Engineer: The target is a CGNR zinc finger domain-containing protein from Rhodoferax sp.: MPTLETAGDLGHLGHLQQFVNTWSIPNDTRVVTDVLPGLLGDSAAWNALFPFALGAQDSHAAMLRLRDDLRATIADPSCLQGTLNAWLQKAALGMAVKVQDGLPVLHTTNPRHSAQGAILVIAMEAIGRGDWVRLKCCADCQWCFFDSSKNRSKRWCGMSKGGPEGRACGTIAKVRSFRERQKGA

The starting design is a 70-residue minibinder: MAKTAKELLEEIADFRGHLPNNFIQVALLYRKAKGKEKEALEKAKKILKKFDKGNKKKFKEDIEKLIKEL

The two are predicted to dock like this:
């Protein structure tokens, strides 16, 4: 599996990142790439990427809406309460107590064993850890990346240093801004 | 909408898309493909699994060999 420069070992959060990254707009092509419909129709391909199976309630339409809604809340946190809470009401998630390293730990459960629920558990745990604010959509190619920087100030994913253009995201925007100022606007 | 195997491999060789999504596209297309296209996509899947961004030139050359066989 090709890995992203910024993916690191995010554990289960990496699976949420993979899910939302089924949709993107690569810098070079500027054409939407959406691989989620194909994955939803191929359980072997789905199971190769995700540790949670598609269940009966994980309709193609619901999964596409979930992916799009998650991307929207990553891109604009003001949508979080309305959008994410609506999904939580539908998912019938639970809460459980476990003992971990001798300490009680509260965590979210997915009693229906749906892929929707599994993804929402990951989102809830990321919010609880304070990690959600580090998920961002690249300003150039819309790739969802984890911003591990100290100030949480990254705007670009840093990908795509290959091909005929040979430039990372952010570099293109910086060059364009420089050129516009050079033209004496 | 649907890319041919050749078009997909050309995109991969030139790094025009996102490689993780290119891997998924290869895996999905492989299941429908036959003959030389299926063989090329199977090899491409293995090359993508081993991708090392420190050796993009070799990666490109390996993919281009598969394109020539189509």
């Amino acid at each position: 599996m090709p890995t992203l420069e910024t993916a690191g070992d995010l554990g289960h959060l990496g699976h949420l990142q993979q899910f939302v990254n089924t949709w993107s707009i690569p810098n070079d092509t500027r054409v939407v790439t959406d691989v989620l419909p194909g994955l939803l129709g191929d359980s072997a391909a789905w199971n190769a990427l995700f540790p949670f199976a598609l269940g009966a309630q994980d309709s193609h339409a619901a999964m596409l809406r979930l992916r799009d809604d998650l991307r929207a809340t990553i891109a604009d946190p003001s949508c979080l309460q309305g959008t994410l809470n609506a999904w939580l009401q539908k998912a019938a998630l639970g809460m459980a107590v476990k003992v971990q390293d001798g300490l009680p730990v509260l965590h979210t459960t997915n009693p229906r064993h749906s892929a929707q629920g599994a993804i929402l558990v990951i989102a809830m745990e990321a919010i609880g850890r304070g990690d959600w604010v580090r998920l961002k959509c690249c300003a150039d190619c819309q790739w969802c990346f984890f911003d591990s920087s100290k100030n949480r100030s990254k705007r670009w994913c840093g990908m795509s240093k290959g091909g005929p253009e040979g430039r990372a995201c952010g570099t293109i925007a910086k060059v364009r801004s420089f050129r516009e100022r050079q033209k004496g606007a | 909408m649907a890319k041919t195997a050749k078009e997909l491999l050309e995109e991969i060789a030139d790094f025009r898309g996102h490689l993780p999504n290119n891997f998924i596209q290869v895996a999905l297309l492989y299941r429908k493909a036959k003959g030389k296209e299926k063989e090329a996509l199977e090899k491409a899947k293995k090359i993508l699994k081993k991708f090392d961004k420190g050796n993009k030139k070799k990666f490109k050359e390996d993919i281009e060999k598969l394109i020539k066989e189509l």

Where do they meet?

Analyst: The binder's second helix lies against target Val35, Leu39 and Leu49, and its Arg31 forms a salt bridge with target Asp42. The preceding loop reaches target Asp28 and Trp143. All structures and outcomes here are computed, with no experimental confirmation.

Engineer: Predict the consequence of the binder mutations Pro20Ile, Arg31Tyr and Lys56Ser.

Analyst: Probably much weaker engagement. Pro20 rests on target Leu4 and Trp143, and tyrosine cannot replace Arg31's charge. The mutant has no reliable placement, so the cause is uncertain.

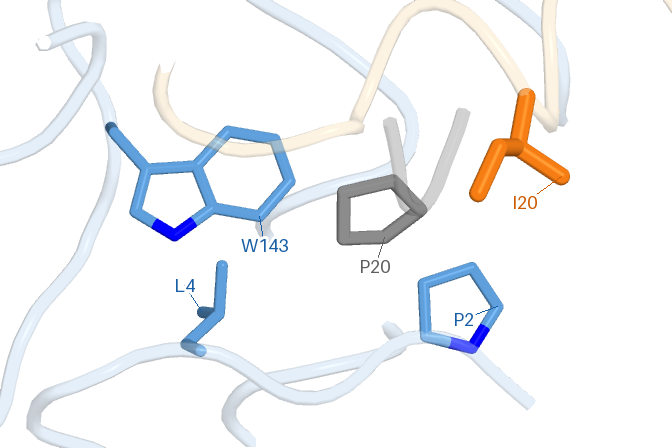
Pro20Ile overlaid on the earlier pose near target Leu4 and Trp143, with the old side chain gray, the new orange and target residues blue. These views use one predicted model apiece and draw its polar contacts as dashes; the text goes by what most predictions agree on, which may be fewer bonds.

Engineer: Do Asp14Pro and Pro20Ser compromise binding?

Analyst: Yes, severely, in the prediction. No dependable pose emerges. Asp14 only grazes the target, but proline might disturb the first helix, while serine offers target Trp143 less nonpolar surface.

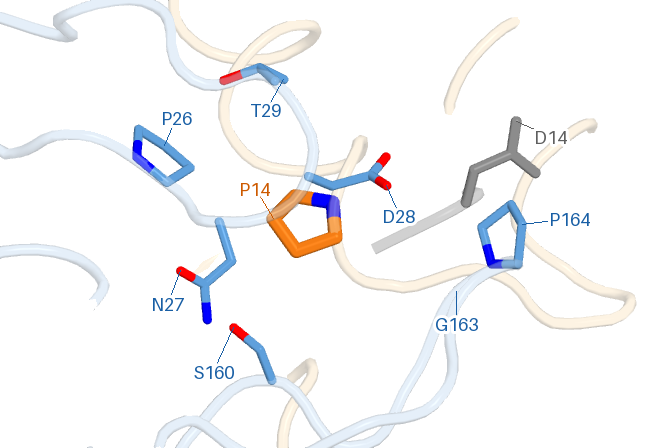
Asp14Pro overlaid on the earlier pose near target Asp28 and Gly163.

Engineer: How would you describe the impact of Phe15Gly, Arg16Lys and Pro20Glu?

Analyst: Negligible, as modelled, so the starting sequence remains the working design. Glu20 keeps proline's partners, and binder Gly17 gains backbone hydrogen bonds to target Asp28 and Gly162. Gains and costs may cancel.

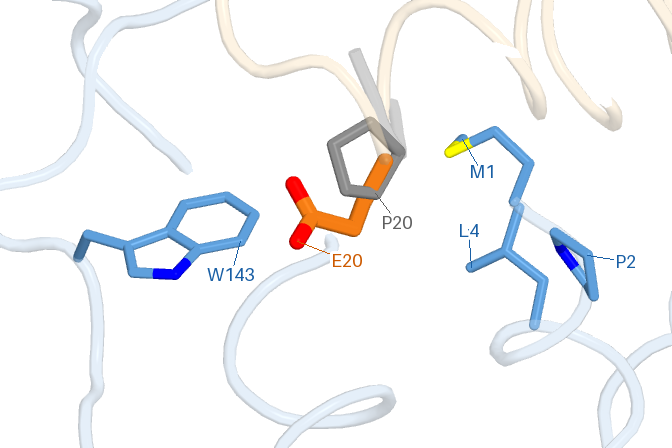
Pro20Glu beside target Leu4 and Trp143.

Engineer: Would dropping Phe23Tyr with Gln25Phe mean missing a better binder?

Analyst: No, predicted binding declines sharply. Phe23 lies against target Met1 and Pro2, and Gln25 against target Val35. Added bulk may fit poorly, but the mutant cannot be placed with confidence.

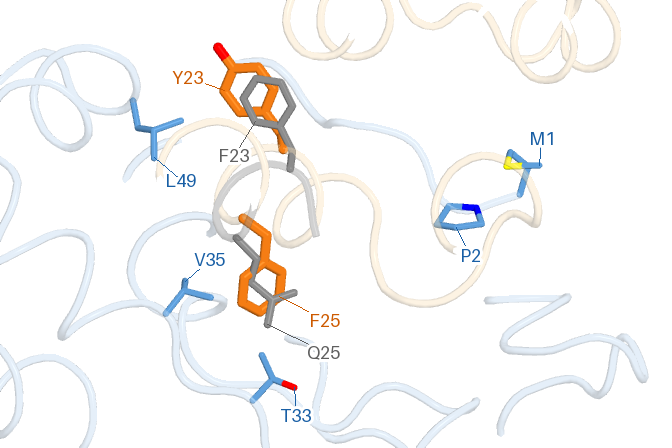
Phe23Tyr and Gln25Phe near target Met1, Pro2 and Val35.

Engineer: What do you predict for Pro20Gln, Phe23Tyr and Lys49Glu?

Analyst: Stronger engagement is expected, and this becomes the working design. Gln20 still meets target Leu4 and Trp143, and adds a hydrogen bond to target Gln18's backbone, which proline cannot donate. Tyr23 contacts target Met1 and Leu4, Glu49 has no steady partner, and in the shifted pose binder Asp52 bonds to the backbone of target Thr3 and Leu4. No mutation is isolated, though tyrosine's acceptance here casts suspicion on Gln25Phe earlier.

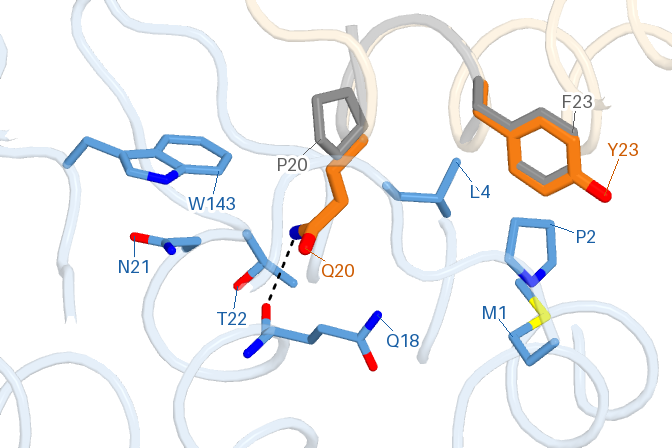
Pro20Gln and Phe23Tyr near target Met1, Gln18 and Trp143.

Engineer: Do His18Lys, Gln20Glu and Gln25Glu compromise the working design?

Analyst: Yes, computed binding falls steeply. Lys18 loses histidine's contacts with target Pro26 and Lys161, though Glu25 keeps target Val35. Glu20 loses the bond to target Gln18, plausibly because glutamate lacks glutamine's hydrogen bond donor.

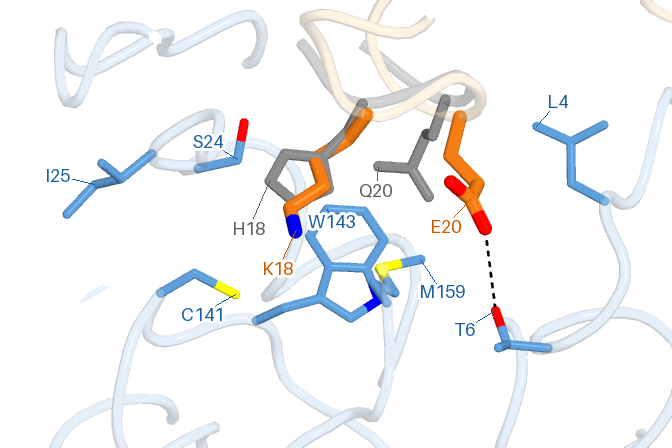
His18Lys and Gln20Glu near target Cys141, Trp143 and Met159.

Engineer: What is the impact of Phe15Gly, Gln20Glu and Tyr23Phe?

Analyst: Strongly negative, by prediction. Gly15 gains a backbone bond to target Gly163, but Glu20 again loses target Gln18, Phe23 has no steady contact, and binder Asp52's bonds to the target backbone disappear.

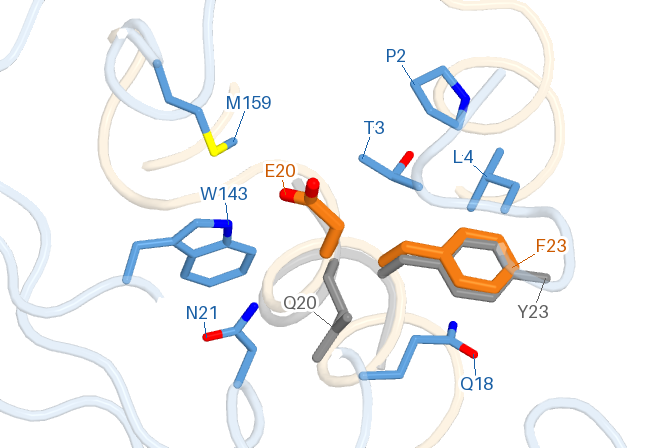
Gln20Glu and Tyr23Phe near target Leu4, Gln18 and Trp143.

Engineer: If I skip Phe15Ile, Gly17Thr and Leu19His, do I miss a better binder?

Analyst: No, expected binding is far weaker, with no trustworthy pose. Gly17's backbone bond to target Asp28 may need a shape that threonine resists, and histidine may suit target Leu4 less well than leucine does.

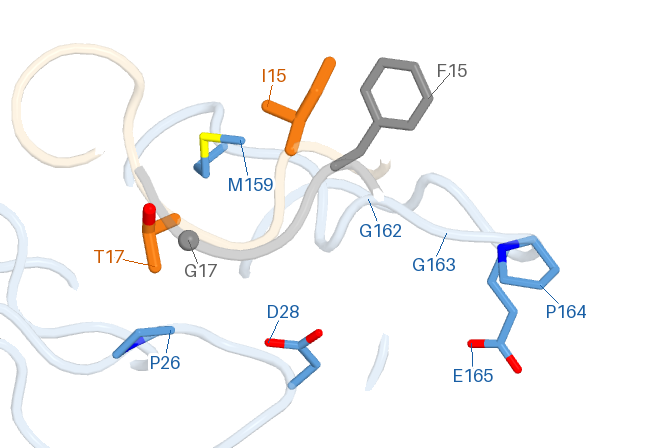
Phe15Ile and Gly17Thr near target Asp28, Gly162 and Pro164.

Engineer: Predict the consequence of Leu19Phe, Gln20Arg and Phe51Leu.

Analyst: Weaker engagement, as modelled. Phe19 loses leucine's contacts with target Leu4 and Glu5, and Leu51 no longer rests on target Gly163. Arg20 only brushes target Gln18 and Trp143, perhaps being too long for glutamine's place.

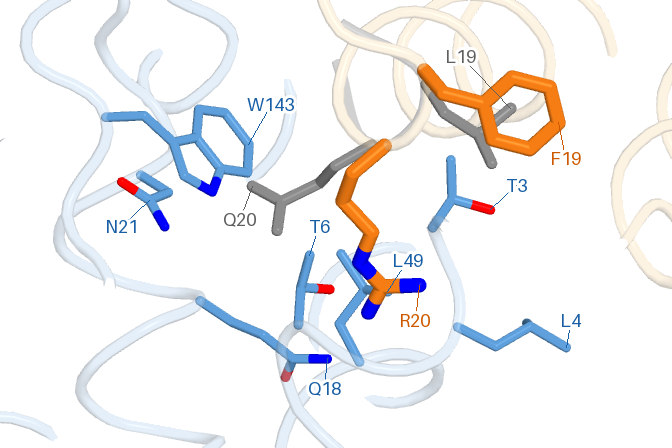
Gln20Arg and Leu19Phe near target Leu4, Gln18 and Trp143.

Engineer: Do Arg16Lys, Arg31Lys and Asp52Ile compromise binding?

Analyst: Yes, the predicted loss is large. The binder sits differently, with Lys16 off target Asp28 and Lys31 bonding to target Gly41's backbone instead of pairing with Asp42. Isoleucine cannot make Asp52's side-chain hydrogen bonds and lies on target Leu49.

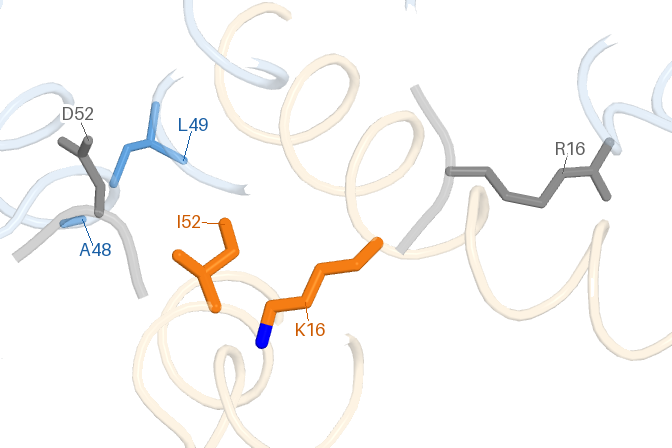
Asp52Ile and Arg16Lys, with the old binder overlaid on the new pose and target Ala48 and Leu49 drawn.

Engineer: How would you describe Phe15Leu, Arg31Ser and Glu49Leu?

Analyst: Negative for predicted binding. Binder Leu49 gains target Met1, but Leu15 only skims target Gly162. Ser31 reduces the salt bridge with target Asp42 to a hydrogen bond, suggesting that charge and reach matter there.

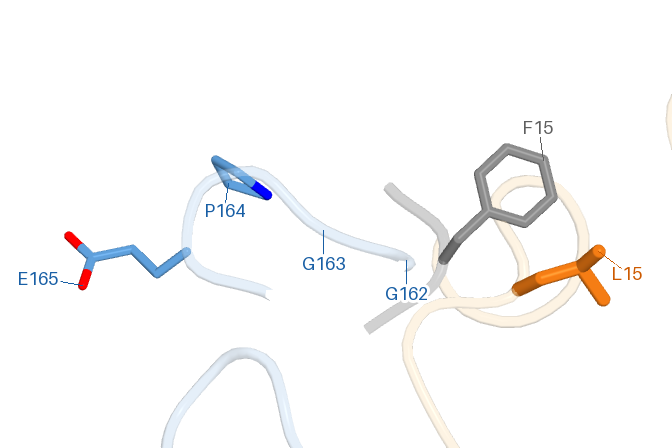
Phe15Leu beside target Gly162, Gly163 and Pro164.

Engineer: Would omitting Asn21Gln, Ile24Gly and Asp52Asn cost me a better binder?

Analyst: No, modelled binding drops greatly, and the placement is unreliable. Binder Asn21 hydrogen-bonds to target Ser24 and target Asn21's backbone, so extra length may misalign it. Glycine removes Ile24's hydrophobic cover for target Val35, Leu39 and Leu49.

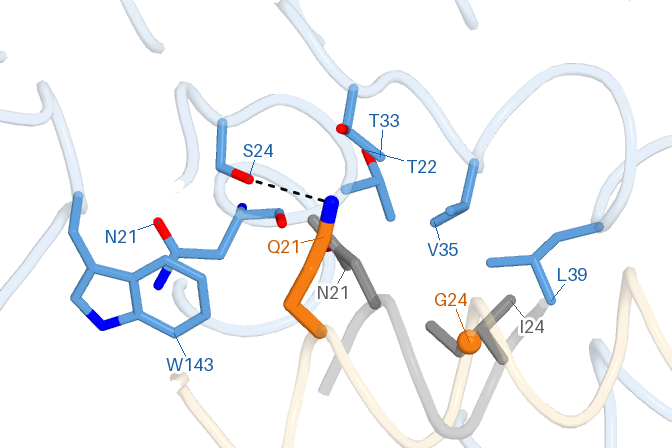
Asn21Gln and Ile24Gly near target Asn21, Ser24, Val35 and Leu39.

Engineer: What do you predict for Phe15Ser, Gly17Phe and Asn21Gln?

Analyst: Much weaker engagement is expected. Ser15 hardly reaches the target, and Phe17 loses glycine's bond to target Asp28. Gln21 keeps target Ser24 but switches its other bond from target Asn21 to Thr22, which may help displace the helix.

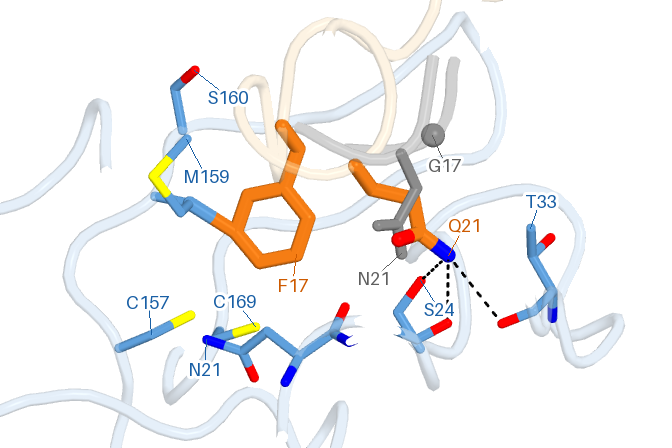
Asn21Gln and Gly17Phe near target Thr22, Ser24 and Met159.

Engineer: Do Ala2Glu, Arg16Lys and Ala27Leu compromise binding?

Analyst: No, this mutant is a predicted improvement and becomes the working design. Leu27 reaches target Ala45, where alanine has no steady contact, and binder Tyr23 gains target Leu49. Glu2 has no steady partner and Lys16 only grazes target Asp28, so added hydrophobic packing is a plausible but unproven cause.

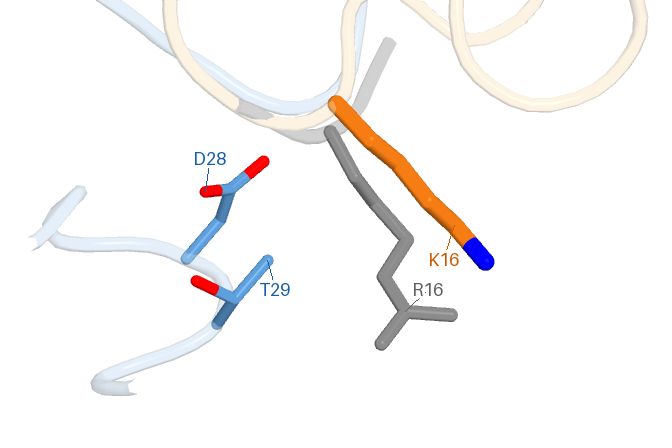
Arg16Lys beside target Asp28 and Thr29.

Engineer: What is the impact of Arg31His and Leu48Ser?

Analyst: Strongly negative, as computed. His31 hydrogen-bonds to target Asp42 but, being shorter and mostly neutral, forms no salt bridge. Ser48 loses a faint contact with target Pro2, and in the shifted pose binder Gly17 releases target Asp28.

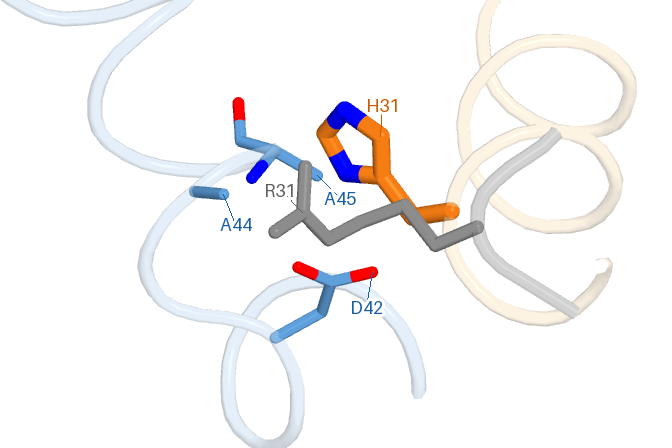
Arg31His beside target Asp42, Ala44 and Ala45.

Engineer: Would dropping Phe15Gly with Glu39Lys mean missing a better binder?

Analyst: Yes, it is predicted to bind better and becomes the working design. Gly15 trades phenylalanine's contacts for light touches along target Lys161 to Gly166. Binder Gly17 takes over the backbone bond to target Gly162, and binder Lys56 meets target Pro164, while Lys39 makes no steady contact. Removing the ring may let the loops settle together, but context matters: both earlier Gly15 mutants also carry Glu20, and neither improves.

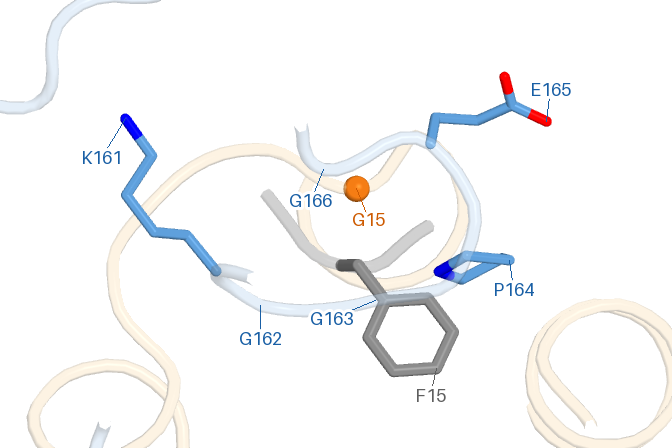
Phe15Gly beside target Lys161 through Gly166.

Engineer: Which design is best overall?

Analyst: This one, with far better predicted binding than the start. It carries Ala2Glu, Phe15Gly, Arg16Lys, Pro20Gln, Phe23Tyr, Ala27Leu, Glu39Lys and Lys49Glu: MEKTAKELLEEIADGKGHLQNNYIQVLLLYRKAKGKEKKALEKAKKILEKFDKGNKKKFKEDIEKLIKEL

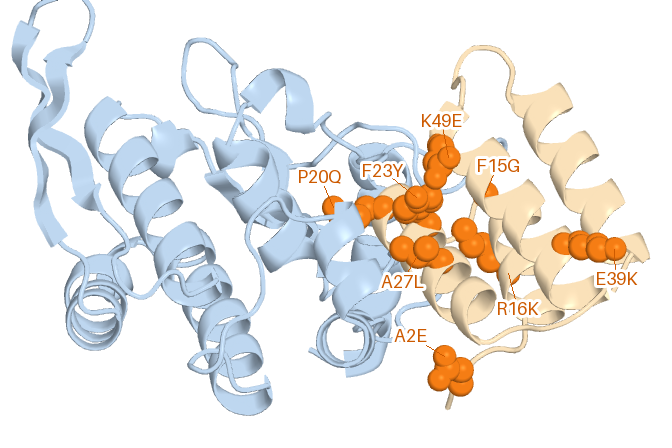
The final complex, with the target pale blue, the binder pale orange and changed side chains as orange spheres.

Engineer: What does this target want from a binder?

Analyst: The predictions favor a loop with glycines at 15 and 17, and His18 against target Trp143. On the helix, they favor amides of particular lengths, Gln20 and Asn21, bonding to the target backbone. Tyr23, Ile24, Leu27 and Leu28 then cover the nonpolar surface around target Leu39, Ala45 and Leu49, and Arg31 pairs with target Asp42.

They argue against larger residues at binder position 17, a charge replacing Gln20, a longer amide at 21, glycine at 24, phenylalanine at 25 and replacing Arg31. Every mutant combines mutations, so each preference remains an inference.